Student: Which surface of the target does the binder cover? The target is an Rpn family recombination-promoting nuclease/putative transposase from Lachnospiraceae, possibly just one domain, and the minibinder has 70 residues.

Target: MAMDEEGNLYDTEVQKEDTGNLPKRSRLYQGMIDTKLLEPGEVDFDRMNQVYVIMIAPFDLFGKGLYRYTFRMRCDEDPEMPLEDGAVRIFLNTRGKDRTGVPEELMELLHYIEHTTEEVSNSCKSGKIRELQSRIARIKSSEEIGVKYMQVWEEKIIETRRAREEGLAEGRAEGREYHLFTQVRRKIARGCSAAEIAEMLEEDLSHVQKMYDFLVTKMDETEEESWAAWSGLQG

Starting binder: EEFRRRESSSVARLLVDELADSLGIDPDNFRITVRFKGDEIFLTVESGDTTILIDIAFDEDNDLLSFLRQ

Tutor: It covers a strand edge and the neighbouring helices. The binder's third strand pairs with target Q50 to I56, while its helices lie against a largely nonpolar patch including target L109, I113, L132, I136 and I139. Every structure and outcome here is computed rather than measured. Each trial is compared with the template, the best design so far, which only an improvement replaces.

Student: Is the binder substitution E18Y predicted to improve on the starting template?

Tutor: No, they are roughly equal. Tyrosine keeps the glutamate's contacts with target L109, S126 and K128 and adds E105 and I129, but binder S22 loses E105. The wider reach brings no evident gain.

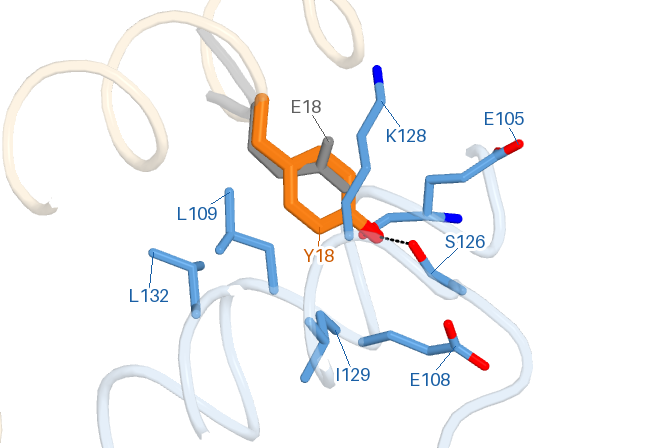
E18Y beside target E105, L109, S126, K128 and I129, with the old side chain gray, the new one orange and target residues blue. Each close-up shows one of several predicted models, with close polar atoms joined by dashes; a bond that most other predictions lack is treated as absent in the text.

Student: Is E7I worth synthesizing if I want tighter binding?

Tutor: Likely so: it is predicted to be better and becomes the template. In the first helix, glutamate formed a salt bridge with target R135 and touched I139. Isoleucine nestles among L132, R135, I136 and I139, suggesting that nonpolar packing is worth more here than the charge pair. The pose also shifts, and binder D59 gains a salt bridge to target R95.

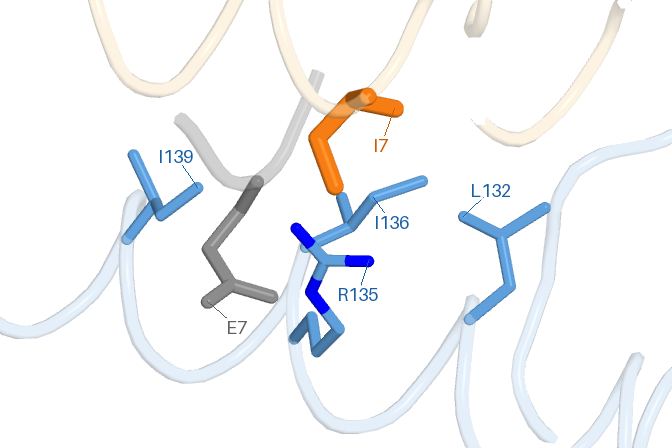
E7I near target L132, R135, I136 and I139, with the old binder laid onto the new pose.

Student: Are L23F, K37R and F58I together likely to make the binder stickier?

Tutor: No, less sticky by prediction. F23 adds target I54 to the leucine's contact with Y52, but R37 loses the lysine's contact with target V14. In the loop after the third strand, F58 rested on target I113, which isoleucine only grazes. Either loss could matter, but the effects cannot be separated.

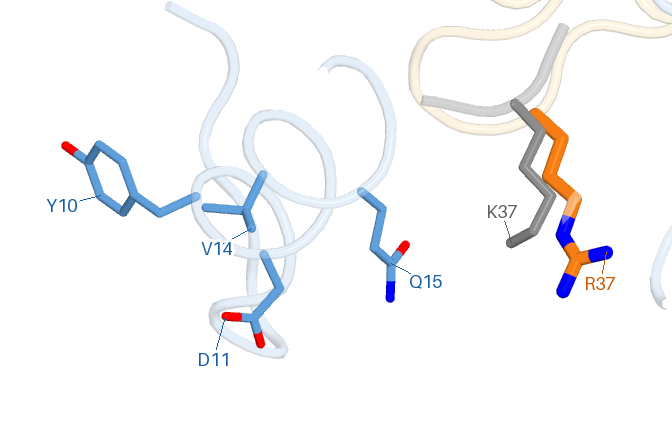
K37R near target Y10, D11, V14 and Q15.

Student: If we introduce N62E, D63S and L65I, should we expect improvement?

Tutor: No, expect a large decline. Binder N62 hydrogen-bonded to the backbone of target I113 and E114; glutamate, whose side chain cannot donate such bonds, makes a backbone bond to T116 instead. Position 63 has little contact either way, and 65 nothing steady. The pose shifts and binder D59 loses target R95. Losing the asparagine's bonds is a plausible but unisolated cause.

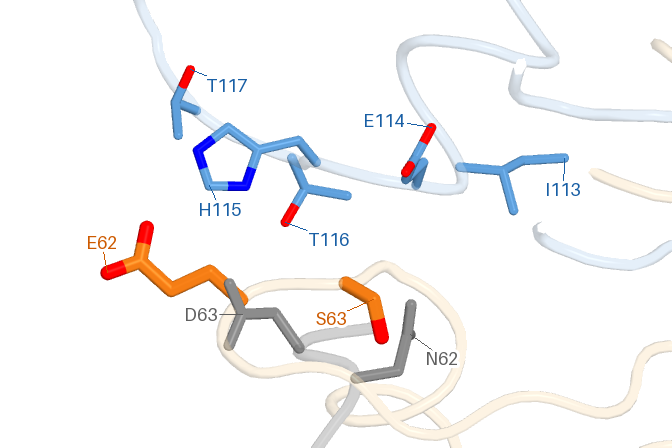
N62E and D63S near target I113, E114 and T116, with the old binder laid onto the new pose.

Student: True or false: with L19K, T51V and I52F, predicted binding is less tight than the template's.

Tutor: True, by far, and the binder cannot be placed reliably. In the template, L19 lies lightly against target I54, R68 and L106, while T51 and I52 belong to the paired strand, touching target I33, Y52 and I54. A charge in mostly nonpolar surroundings or a crowding ring might be responsible, but there are no trustworthy new contacts to judge by.

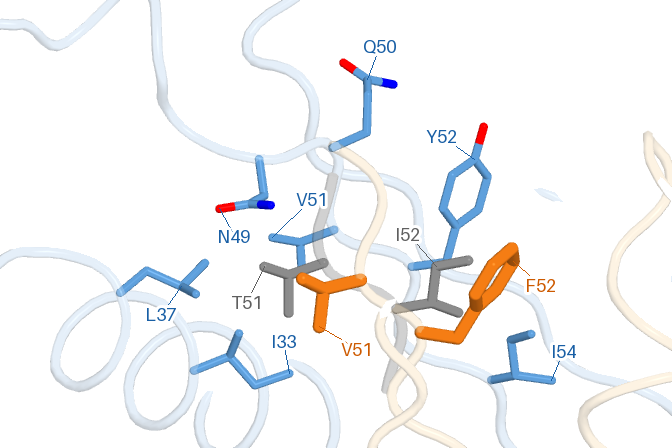
T51V and I52F near target I33, Q50, Y52 and I54.

Student: Do V11I, E18I and A57L weaken or strengthen binding?

Tutor: They are predicted to strengthen it, and all join the template. As the pose shifts, I11 reaches target L132, R135, I136 and I139, where valine made only glancing contacts. I18 removes a negative charge near target E105 and lies against L109, K128 and I129. L57 keeps its backbone bond to target I56 and adds L22. Each adds nonpolar contact, so none gets sole credit.

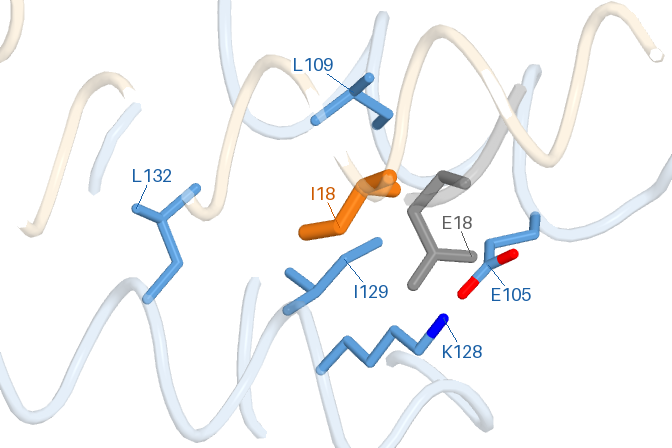
E18I near target E105, L109, K128 and I129, with the old binder laid onto the new pose.

Student: Are F3E, T50P and L64I predicted to beat this template?

Tutor: No, they come out about level. E3 gains a salt bridge to target R138, P50 keeps the threonine's contacts with Q50 and Y52, and I64 adds Y112 and I113 to the leucine's T116. Meanwhile, binder S10 and D17 lose polar links to target R135 and K128, so gains and losses may cancel.

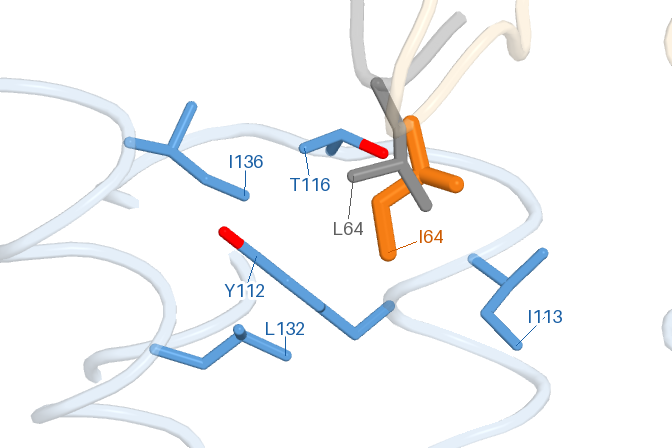
L64I near target Y112, I113 and T116.

Student: Would D49N be worth making for tighter binding?

Tutor: Probably not; predicted binding looks unchanged. Both versions of this loop residue touch the target's own N49 and make a backbone bond to Q50, which needs no side-chain charge.

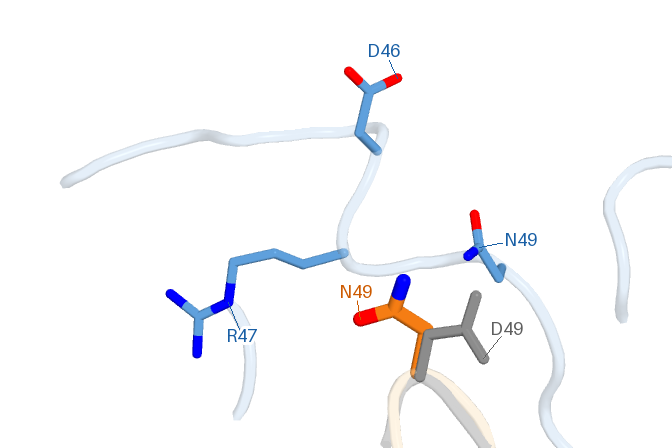
D49N near target D46, R47 and N49.

Student: Is F67I likely to make it stickier?

Tutor: Yes, it is predicted to be stickier, and it enters the template. In the second helix, phenylalanine touched target I136, I139 and K140; isoleucine keeps only I139. However, binder R4 gains contact with I139, and I7 and S10 with R135. Perhaps the smaller side chain lets the first helix settle closer.

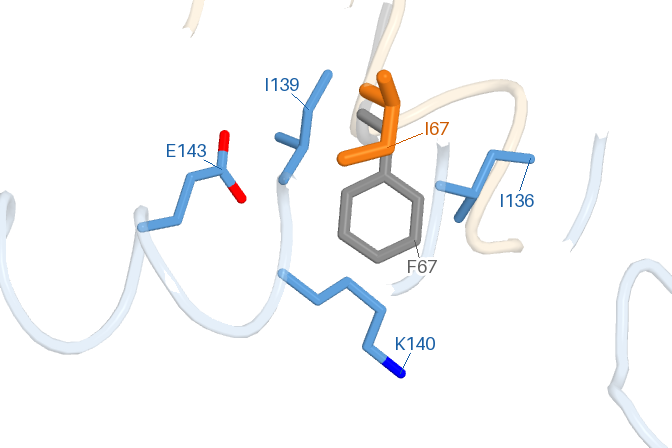
F67I near target I136, I139 and K140.

Student: Should we expect an improvement from E40D?

Tutor: No, expect no meaningful change. Either acid on the second strand forms the salt bridge to target R25, so length seems unimportant.

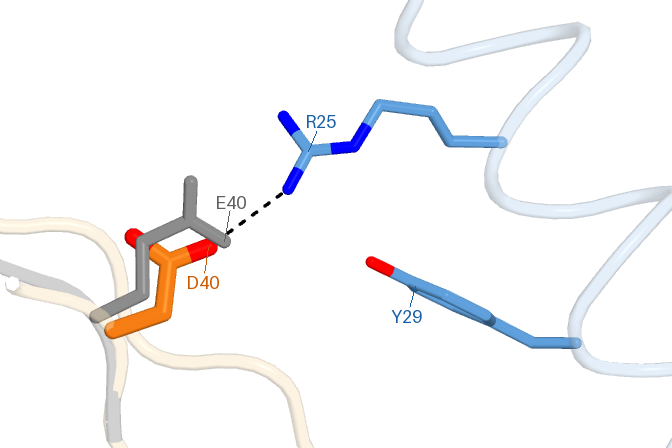
E40D near target R25 and Y29.

Student: True or false: L64T loosens binding in the predictions.

Tutor: True. Leucine rested against target T116, whereas threonine touches I113 and hydrogen-bonds to the backbone of I113 and E114. Elsewhere, binder R4, S10 and F58 lose packing contacts. Since isoleucine was tolerated in an earlier combination, this position may prefer nonpolar bulk to new hydrogen bonds.

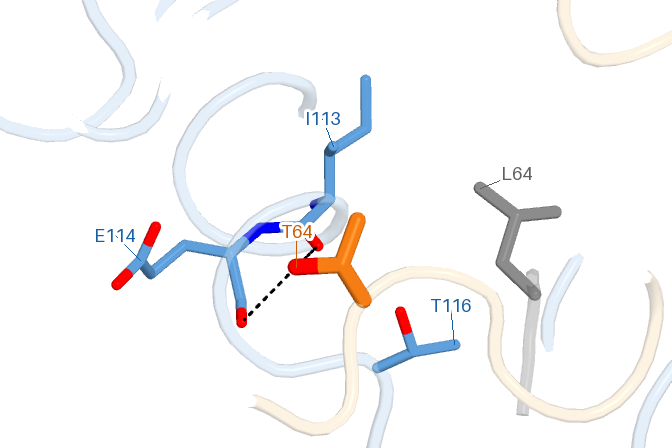
L64T near target I113, E114 and T116, with the old binder laid onto the new pose.

Student: Does D55E strengthen or weaken the interaction?

Tutor: Neither; the prediction is steady. Glutamate preserves the salt bridge to target R25, the hydrogen bond to Y29 and the strand pairing, so the longer acid appears to do the same job.

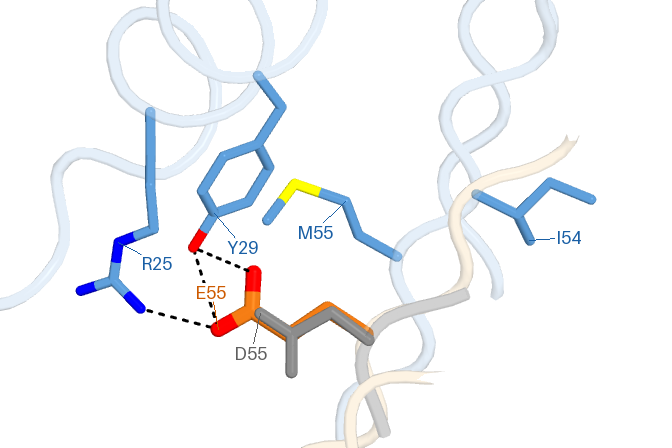
D55E near target R25, Y29, I54 and M55.

Student: Is D63E predicted to improve on the template?

Tutor: No, it is roughly equal. Aspartate now touches target T116 and I136 and forms a salt bridge with K140, while glutamate merely brushes T116. That bridge seems dispensable.

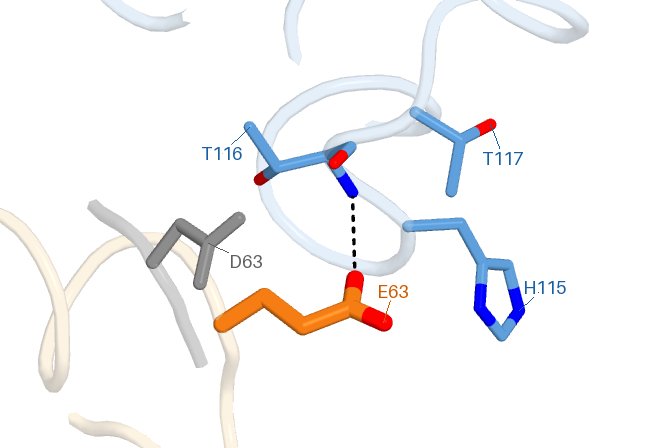
D63E near target H115, T116 and T117, with the old binder laid onto the new pose.

Student: Does L53F merit synthesis for tighter binding?

Tutor: Probably not, as modelled binding is about the same. The ring keeps the leucine's strand pairing and contact with target Y29 and adds I33, but binder F42 loses Y29, possibly an even trade.

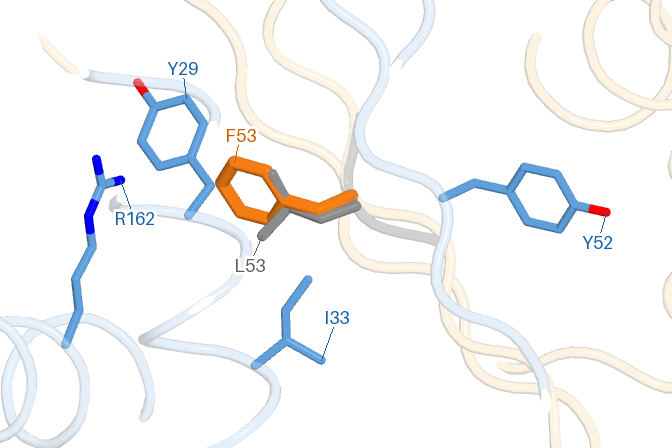
L53F near target Y29, I33 and Y52.

Student: Are R4I, S8R and L64R likely to add stickiness?

Tutor: No, they are predicted to reduce it. I4 keeps target I139 but gives up the arginine's salt bridge to E143. Position 8 only skims I139 either way. R64 loosens the leucine's contact with target T116, and neighbouring binder N62 loses its bond to I113. This fits a nonpolar preference at 64, though the lost bridge could also explain it.

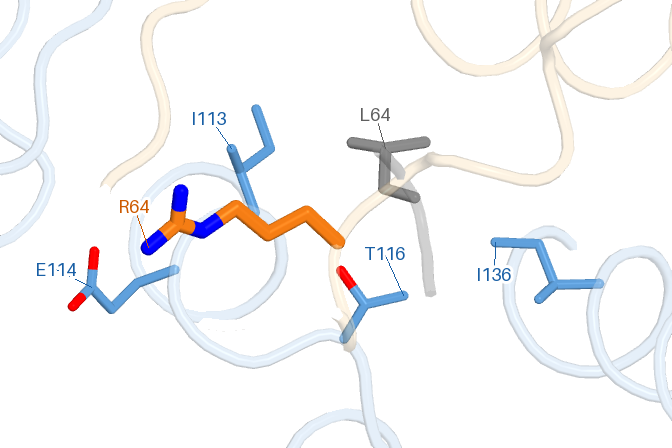
L64R near target I113, E114, T116 and I136.

Student: With L15M, E46I and F58L, should we expect a better binder?

Tutor: No, expect little change. M15 trades target L109 for I113 and L132, I46 loses the salt bridge to K36, and L58 has a fainter contact with I113 than phenylalanine had. Repacking may offset those losses, or they may cost little.

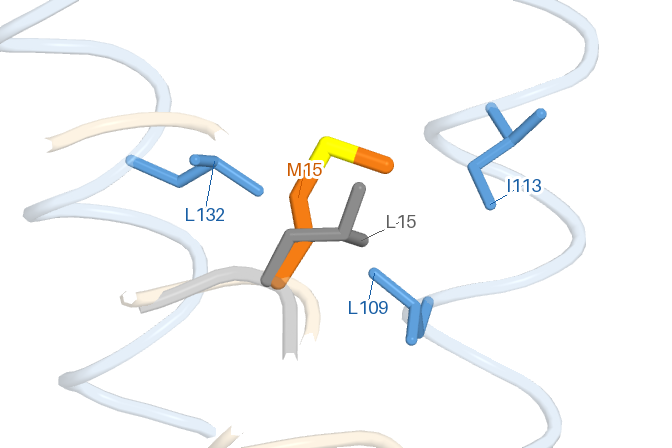
L15M near target L109, I113 and L132.

Student: True or false: S10E is predicted to bind less tightly.

Tutor: False; it is roughly equal. Serine hydrogen-bonds to target R135 and rests against it, while glutamate forms a salt bridge instead, apparently a comparable interaction.

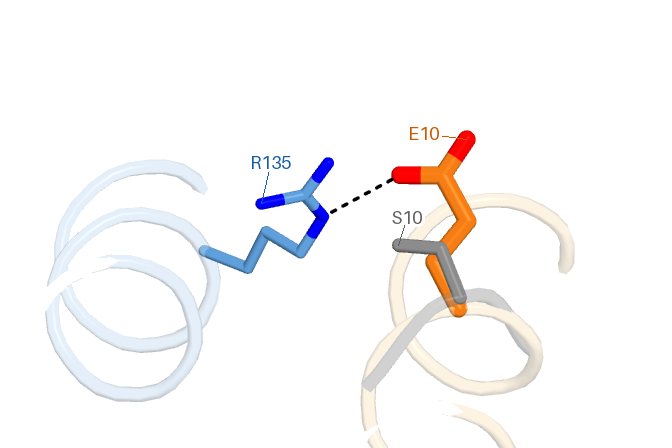
S10E beside target R135.

Student: Which design is best overall?

Tutor: The template carrying E7I, V11I, E18I, A57L and F67I. It is predicted to bind far better than the start, with a confidently modelled interface.

Final binder: EEFRRRISSSIARLLVDILADSLGIDPDNFRITVRFKGDEIFLTVESGDTTILIDILFDEDNDLLSILRQ

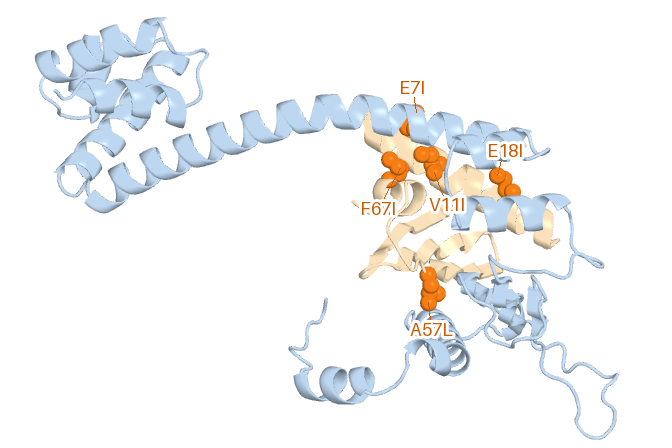
The whole final complex, with the target pale blue, the binder pale orange and side chains that differ from the start as orange spheres.

Student: So what does this target want from a binder?

Tutor: The predictions favor a paired strand flanked by nonpolar packing. Keep binder positions 51 to 57 aligned with target Q50 to I56, with acids of either length at 40 and 55 facing target R25. Isoleucine suits binder position 7, against target R135 and I139, and beats phenylalanine at 67. Isoleucines at 11 and 18, reaching target L132, I136 and L109, are favored as a group with leucine at 57. Position 64 seems to need leucine or isoleucine near target T116.

Avoid threonine at 64, and be wary of arginine there, of replacing binder N62, and of combining a charge at 19 with changes to the paired strand, though those cautions come from grouped substitutions. New salt bridges at the rim, as at binder positions 3 and 10, bring no evident predicted gain.